Redesigning a minibinder for a Flammeovirga SHSP domain-containing protein

The target is an SHSP domain-containing protein from Flammeovirga.

Target sequence: MSDVVNVLDTVNPLDAQVPMNVKEYAEGFTVEIVIPGVKKEDVEIAIDQNKLVVTYKHTEVEQEGVTYLKREFVGKDFKRSFTLPNNINVEGINASYDDGILSVVLPKNTPAEKKTIEIS

Starting minibinder: SRRRFRGMTADELFSYFFILLIMPDENEEYDDLLYEMFMDIYEYFKEQGMEKEAREFQEMFRDPYEELAARRRKRLAKQQ

Folding the sequences together gives this model.
């Protein structure tokens, strides 16, 4: 029976304007966002309350003597906010940018542990 | 109808809701669909006797849910 899949597909997150992959592991998630042609230092990743905020400001470069014969993508500002589930270890969030892909690692929390200070 | 979740495991429902959360959150129709989806999944777990999964779902997505609920209350207040 595929009724469950069809219903969830009516809320279609794949219509998002930026291609991305979301991968789940036992230890967490990785979100891969395609942002080609940017400098690493122009991408900002921040936590704003309970949201992960990814920001890129596009700098338009005037090109003399250039005519686009085909242009399937253009640079533009990018901002995405991800409301984090409560099982994410915010202190362990990290990101890297390589080959036009921004990778954001969202580690899951380990179960709460009581730290015992041993007296020797 | 919560019948739409039959055949999905709890882990599949958790993952689908997480994926839906990572969409842009500047769309009021989408926010309302997410809010309703949270409630429907939570009630589905309760209806199936899956009390542990219902609690885990609520705890895992508490902050996202509270954000969606707050936005919804604000919108409804403006419509009165």
């Amino acid at each position: 029976m595929s009724d469950v899949v069809n219903v969830l597909d009516t809320v279609n997150p794949l219509d998002a304007q930026v291609p991305m992959n979301v991968k789940e592991y036992a230890e967490g998630f990785t979100v891969e966002i395609v942002i080609p042609g940017v400098k690493k230092e122009d991408v900002e990743i921040a936590i704003d309350q309970n949201k992960l905020v990814v920001t890129y400001k596009h700098t338009e470069v005037e090109q003399e003597g250039v005519t686009y014969l085909k242009r399937e993508f253009v640079g533009k500002d990018f901002k995405r906010s991800f409301t984090l589930p409560n099982n994410i270890n915010v202190e362990g969030i990290n990101a890297s940018y390589d080959d036009g892909i921004l990778s954001v690692v969202l580690p899951k929390n380990t179960p709460a542990e009581k730290k015992t200070i041993e007296i020797s | 109808s919560r019948r739409r979740f039959r055949g999905m495991t709890a882990d599949e429902l958790f993952s689908y809701f997480f994926i839906l959360l990572i969409m842009p959150d500047e769309n009021e129709e989408y926010d309302d669909l997410l809010y309703e989806m949270f409630m429907d999944i939570y009630e589905y777990f309760k209806e199936q006797g899956m009390e542990k999964e219902a609690r885990e779902f609520q705890e895992m997505f508490r902050d996202p849910y509270e954000e969606l609920a707050a936005r919804r209350r604000k919108r409804l207040a403006k419509q009165q």

All structures and binding effects here are computed estimates, and none has been tested experimentally.

Round 1. S15H/R62T is predicted to weaken binding greatly. In the starting design, our first reference, binder Ser15 hydrogen-bonds to target Glu24, while binder Arg62 rests against target Asn86 and bonds to it through the backbone. The variant has no reliable docked arrangement, so the damage cannot be traced to either substitution. Both are dropped.

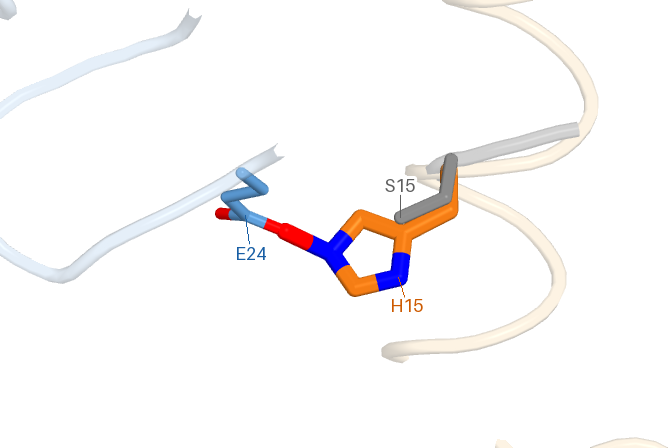
S15H beside target Glu24, with the old side chain in gray, the new one in orange and target residues in blue. Here and below, any dashes link polar atoms that lie close in one sampled model; the text follows the consensus of the predictions, so the two can differ.

Round 2. With I22V, binding rises, per the model. Ile22, in the binder's first helix, touches target Met20, Val22 and Phe82. Valine keeps only Phe82, but neighboring binder Leu21 gains target Pro85. Trimming one carbon may let the helix settle more comfortably on this hydrophobic patch. The variant becomes the reference.

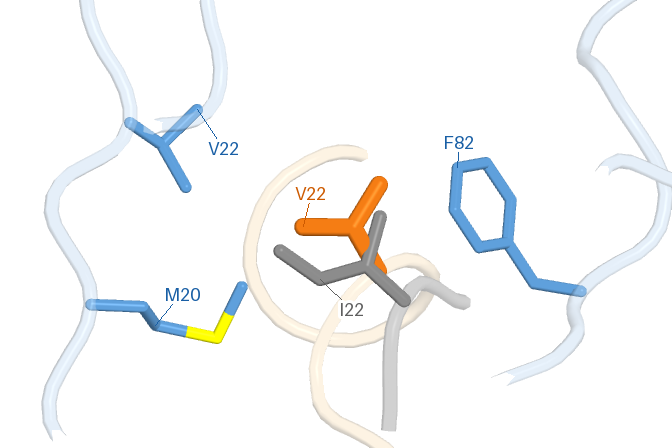
I22V with target Met20, Val22 and Phe82.

Round 3. Modeling M60N suggests poorer binding. In the binder's third helix, methionine and asparagine both make a backbone-to-backbone hydrogen bond with target Asn86 and lean on target Asn87. The contacts do not explain the decline, and the reference keeps Met60.

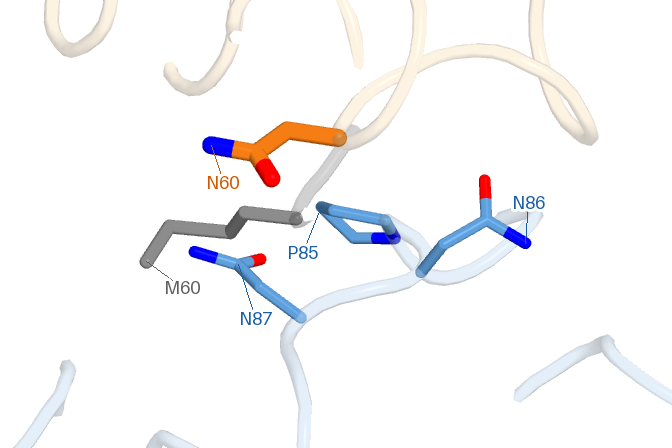
M60N near target Pro85, Asn86 and Asn87.

Round 4. The P24E/E59S/F61S/D63I variant is expected to bind far less tightly than the reference. Beforehand, binder Pro24 touches target Arg80, Glu59 grazes target Asn86, Phe61 covers target Pro85, and Asp63 hydrogen-bonds to target Asn50 and Asn86. Afterward, the binder cannot be placed with confidence. Losing both a nonpolar ring and a polar side chain along this target loop could be responsible. Nothing is kept.

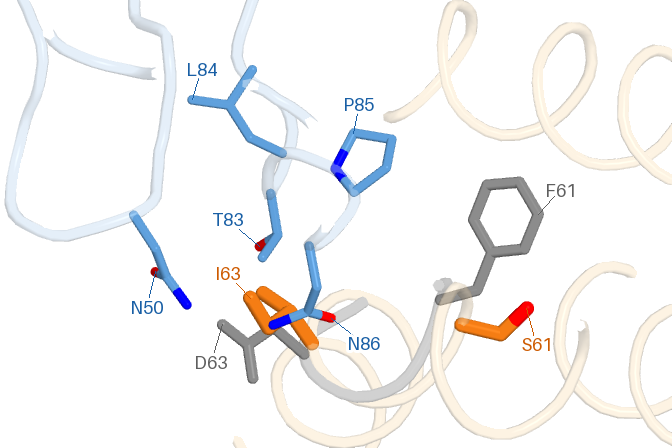
D63I and F61S overlaid on the earlier pose, near target Asn50, Pro85 and Asn86.

Round 5. Following E29K, the predicted complex is much less stable, with no dependable pose. Glu29 sits in the loop after the binder's first helix and has no lasting target contact, so no lost interaction accounts for this. Reversing the charge might disturb the loop or its electrostatic surroundings. Glu29 stays.

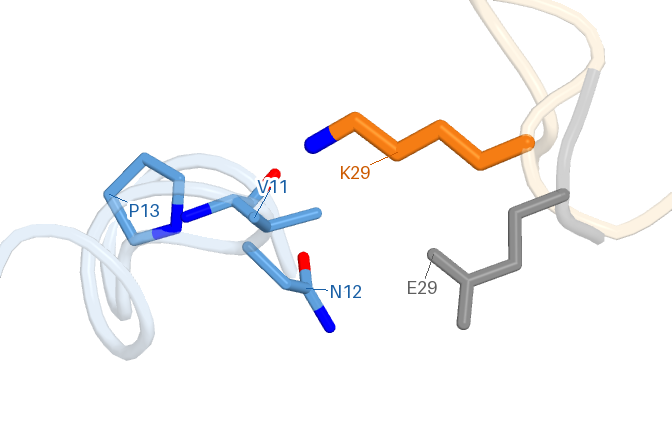
E29K overlaid on the earlier pose, near target Val11, Asn12 and Pro13.

Round 6. The predicted effect of P24Y/F38Y/M60N/D63N on binding is positive. Binder Tyr24 gives up proline's contact with target Arg80 and only brushes target Val11 and Ala16, while position 38 stays off the interface. Asn60 preserves methionine's contacts, and Asn63 still bonds to target Asn86 but no longer to Asn50.

The pose also shifts: binder Leu21 loses its packing on target Pro85, binder Val22 reaches target Val31, and binder Asp25 gains target Phe82 and a hydrogen bond to the Thr83 backbone. This reseating may explain the gain, though no single substitution can claim it. All four enter the reference, including M60N, which was unfavorable alone.

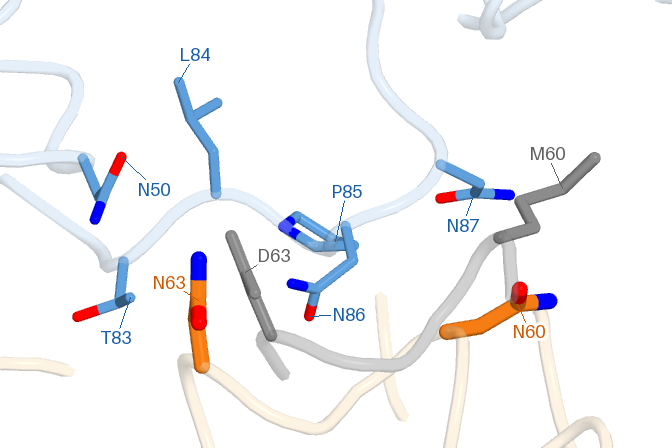
D63N and M60N near target Asn50, Asn86 and Asn87.

Round 7. L20G/V22L/D25E is expected to weaken binding severely. In the reference, binder Leu20 lies against target Val11, binder Val22 against target Val31 and Phe82, and binder Asp25 bonds to target Thr83. No convincing pose remains. Glycine can loosen a helix, and the two longer side chains may overfill a close fit. The reference stands.

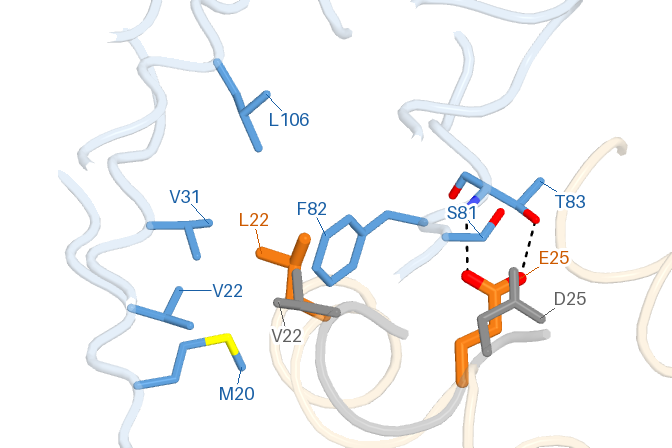
V22L and D25E with target Val31, Phe82 and Thr83.

Round 8. With R4M/E26D, modeled binding rises. Near the binder's N-terminus, Met4 packs against target Val7, which arginine only skimmed. In the binder's loop, Asp26 trades glutamate's salt bridge to target Lys51 for one to Arg80 and adds a hydrogen bond to the Ser81 backbone. Binder Asp25 takes over Lys51, and binder Tyr24 bonds to the backbone of target Val11. The shorter acid seems well matched to this strand, although Met4 may also contribute. Both are carried forward.

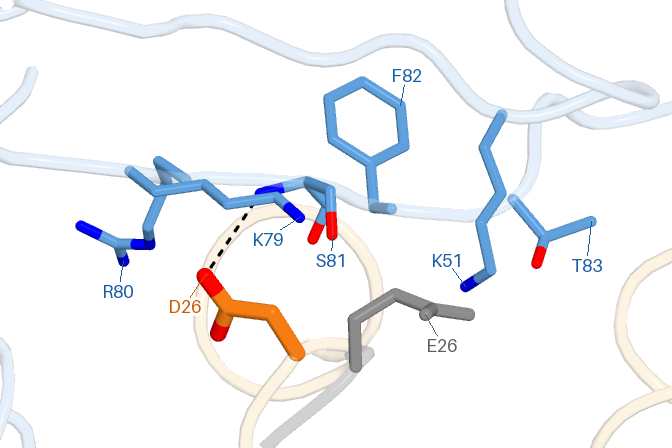
E26D with target Lys51, Arg80 and Ser81.

Round 9. Modeling L21F/F61L/P64L/R71M suggests far poorer binding. In the reference, binder Phe61 and Pro64 both meet target Pro85, with Pro64 also covering Thr83 and Leu84. Binder Leu21 hardly reaches that stretch, and Arg71 sits near the like-charged target Lys51. The variant finds no trustworthy pose and is discarded. Any relief of charge repulsion is perhaps outweighed by reshaping the packing around Pro85.

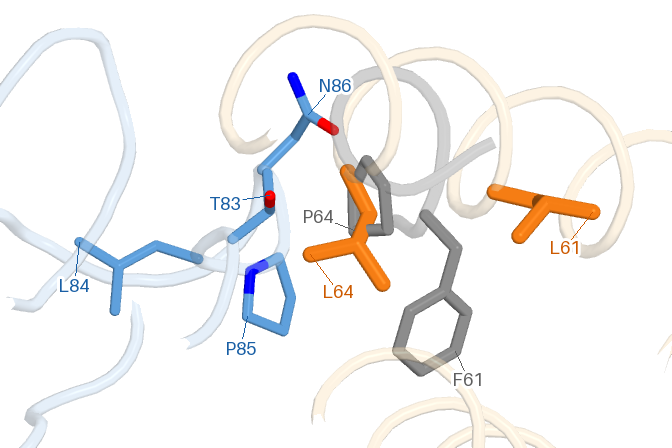
P64L and F61L overlaid on the earlier pose, along target Thr83 to Asn86.

Round 10. The Y16L/L21M variant is predicted to bind less tightly than the reference. Binder Leu16 retains tyrosine's contacts with target Val7 and Leu8 and adds Val4, while Met21 remains as marginal as leucine. However, binder Tyr24 loses its hold on target Val11, and binder Glu12 approaches the like-charged target Asp3. These costs may exceed the extra packing, and neither substitution is kept.

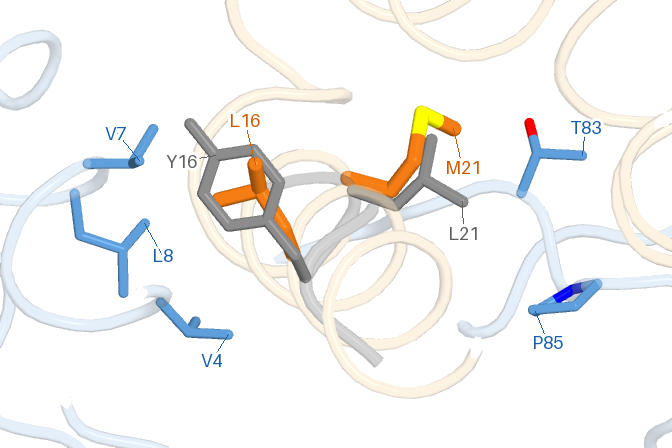
Y16L and L21M with target Val4, Val7, Leu8, Thr83 and Pro85.

Round 11. Following M23Q/L33M, the predicted complex is about equally stable. Binder position 23 bonds to target Arg80 through its backbone, which glutamine does as readily as methionine. Met33, in the second helix, loses leucine's contact with target Val11, and binder Tyr24 lets go of target Val11 and Pro13. That part of the target appears to matter little here. The reference is unchanged.

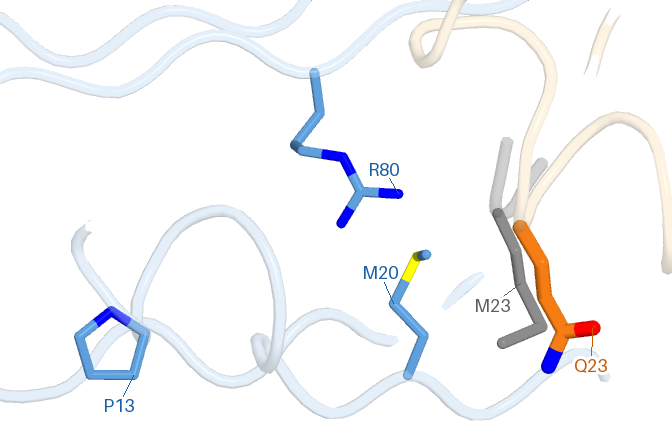
M23Q with target Pro13, Met20 and Arg80.

Round 12. The computed effect of D25A/N63L on binding is negative. Binder Ala25 still touches target Phe82, but cannot make aspartate's salt bridge to Lys51 or its hydrogen bonds to Thr83. Binder Leu63 leaves target Asn86 for Asn50, and binder Arg62 also loses its bond to Asn86. Stripping polar partners from both sites probably costs more than new hydrogen bonds from binder Asp26 and Asn27 return. The pair is dropped.

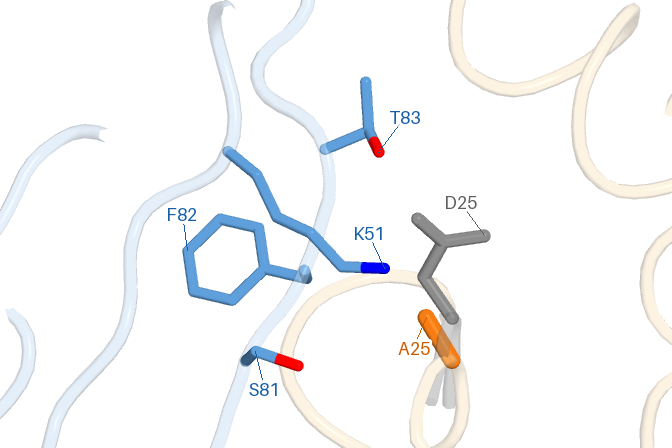
D25A with target Lys51, Phe82 and Thr83.

Round 13. S15R/M23Q/F61M is predicted to strengthen binding. Binder Arg15 replaces serine's hydrogen bond to target Glu24 with a salt bridge and packing. Gln23 keeps the backbone bond to target Arg80, and Met61 stays on target Pro85. Binder Phe14 now reaches target Phe29, Pro85 and Asn87, perhaps because flexible methionine leaves it more room. Either this packing or the charge pair could drive the gain, and all three substitutions join the reference.

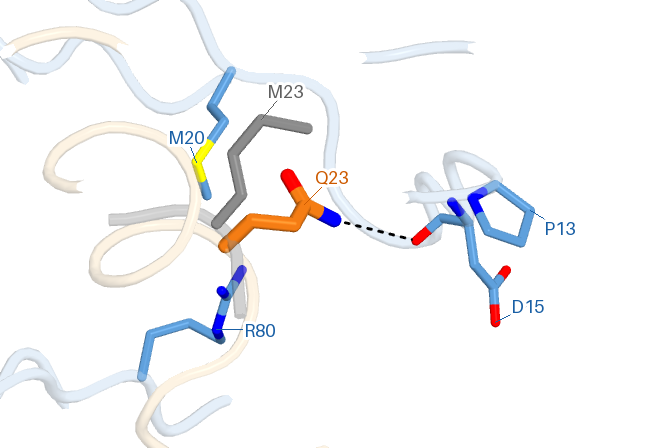
M23Q with target Pro13, Asp15, Met20 and Arg80.

Round 14. With Y16Q/Y24F/D25V/D26Q, binding drops sharply, per the model. Binder position 16 remains peripheral, and Phe24 picks up target Val11 and Pro13. Val25 packs on target Ser81 and Phe82 but forfeits the Thr83 hydrogen bonds. Gln26 bonds to the backbone of target Lys79 instead of Ser81 and loses the Arg80 salt bridge. Added nonpolar contact seems a poor exchange for the two aspartates, so the reference stays.

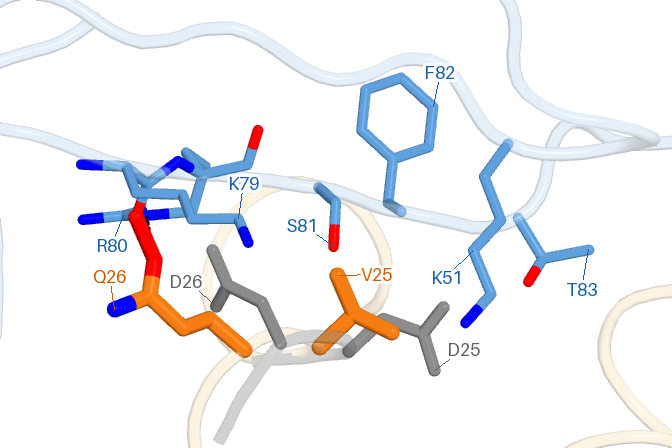
D26Q and D25V along target Lys79 to Thr83.

Round 15. Modeling R15N/N63K suggests roughly unchanged binding. Binder Asn15 hydrogen-bonds to target Glu24 in place of the salt bridge. Binder Lys63 loses asparagine's side-chain bond to target Asn86, but retains the backbone bond and the packing on Asn50 and Asn86. Unless the changes offset each other, neither lost interaction looks essential. The variant is not adopted.

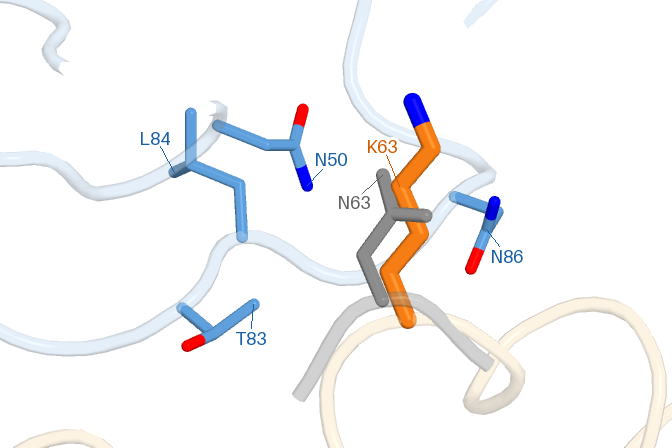
N63K with target Asn50 and Asn86.

Round 16. The F14H/V22Y/D25H/E67N variant is expected to bind much less tightly than the reference. It alters binder Phe14 on target Phe29 and Pro85, binder Val22 and Asp25 around target Phe82, and binder Glu67 against target Lys51. The resulting placement is too uncertain to read. Rings at 22 and 25 plausibly crowd the target strand, and histidine may suit the nonpolar site at 14 poorly. All four are set aside.

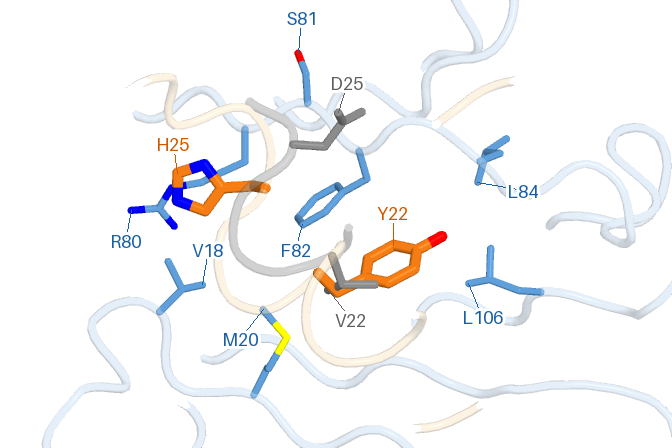
V22Y and D25H with target Met20, Arg80 and Phe82.

Round 17. Following V22M/D25Y, the predicted complex is far less stable. Binder Met22 still meets target Phe82, but swaps target Val22 for Val31 and loses its backbone bond to Arg80. Binder Tyr25 lies on target Phe82 and Thr83 without aspartate's hydrogen bonds. Extra bulk apparently preserves contact at the expense of polar pairing. The reference holds.

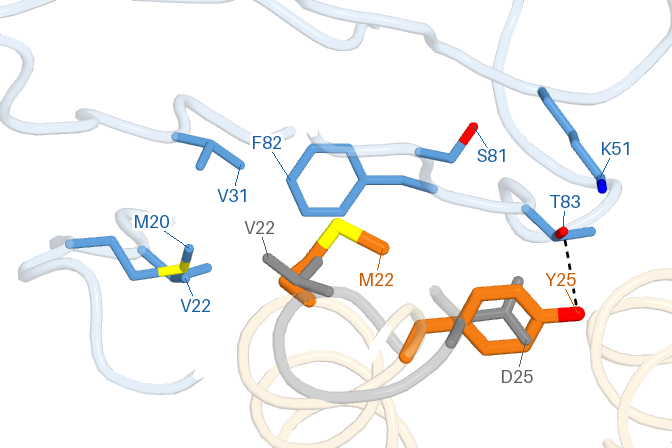
V22M and D25Y with target Val22, Val31, Phe82 and Thr83.

Round 18. The expected effect of M8K/L20M on binding is about neutral. Neither binder position touches the target consistently before or after, which probably explains the tolerance. Binder Ile19 gains a contact with target Val22 to no clear benefit, and the reference is retained.

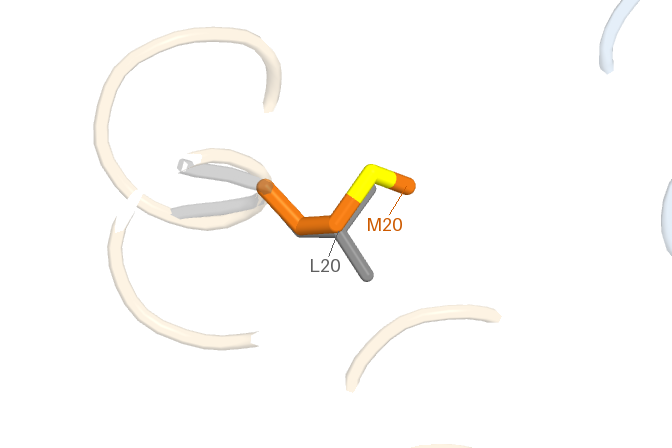
L20M with the earlier binder overlaid on the new pose and no target residue close enough to draw.

Round 19. L33I/R62H/E67D is predicted to weaken binding greatly. Binder position 33 stays clear of the target, while Asp67 gains a salt bridge to target Lys51 and a hydrogen bond to Thr83. But His62 loses arginine's hold on target Asn86, binder Asn63 loses its backbone bond and packing there, and binder Asp26 loses its salt bridge to target Arg80. Those losses likely dominate, and the variant is dropped.

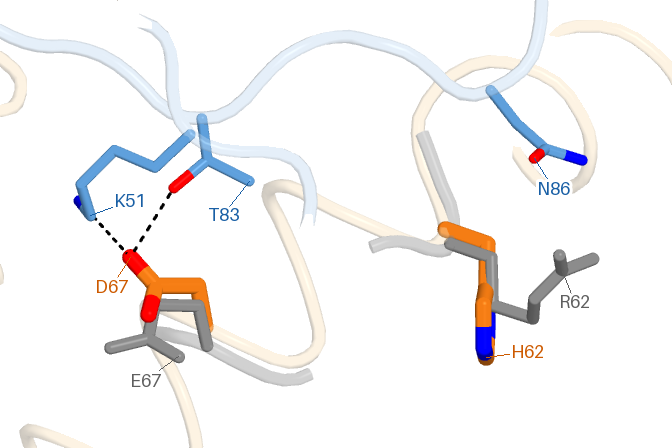
E67D and R62H with target Lys51, Thr83 and Asn86.

The best design overall comes from round 13 and is predicted to bind far better than the start, with a confidently modeled interface. It carries R4M/S15R/I22V/M23Q/P24Y/E26D/F38Y/M60N/F61M/D63N.

Final minibinder: SRRMFRGMTADELFRYFFILLVQYDDNEEYDDLLYEMYMDIYEYFKEQGMEKEAREFQENMRNPYEELAARRRKRLAKQQ

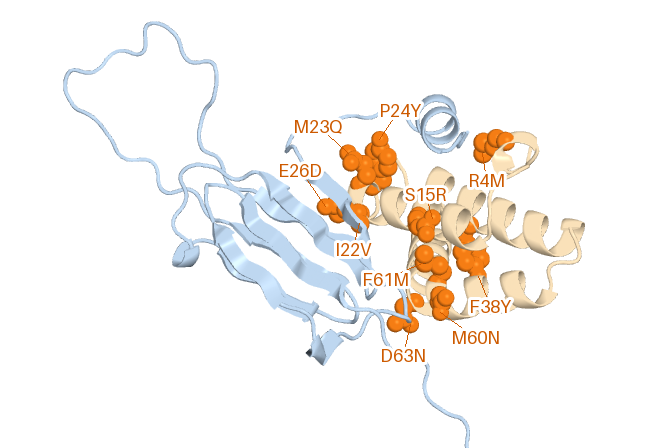
The final complex, with the target in pale blue, the binder in pale orange and side chains that differ from the start as orange spheres.

The predictions favor a binder that follows the target from Arg80 to Asn87 and covers the adjoining hydrophobic patch. On the binder's first helix, that means Phe14 and Phe18 against target Phe29 and Pro85, a small valine at 22 against target Phe82, and a polar partner at 15, such as arginine, for target Glu24. In the binder's loop, they favor short acids: Asp25 for target Thr83, and Asp26 for target Arg80 and Ser81. On the third helix, they favor nonpolar Met61 and Pro64 at target Pro85, with the backbones of binder Asn60, Arg62 and a polar residue at 63 bonding to target Asn86.

The changes to avoid, by these predictions, are larger side chains at binder position 22, replacing Asp25, putting lysine at 29, and loosening the grip on target Asn86. Only the preference for valine over isoleucine at 22 and the warning at 29 rest on single substitutions. The other preferences are inferred from combined changes and modeled contacts.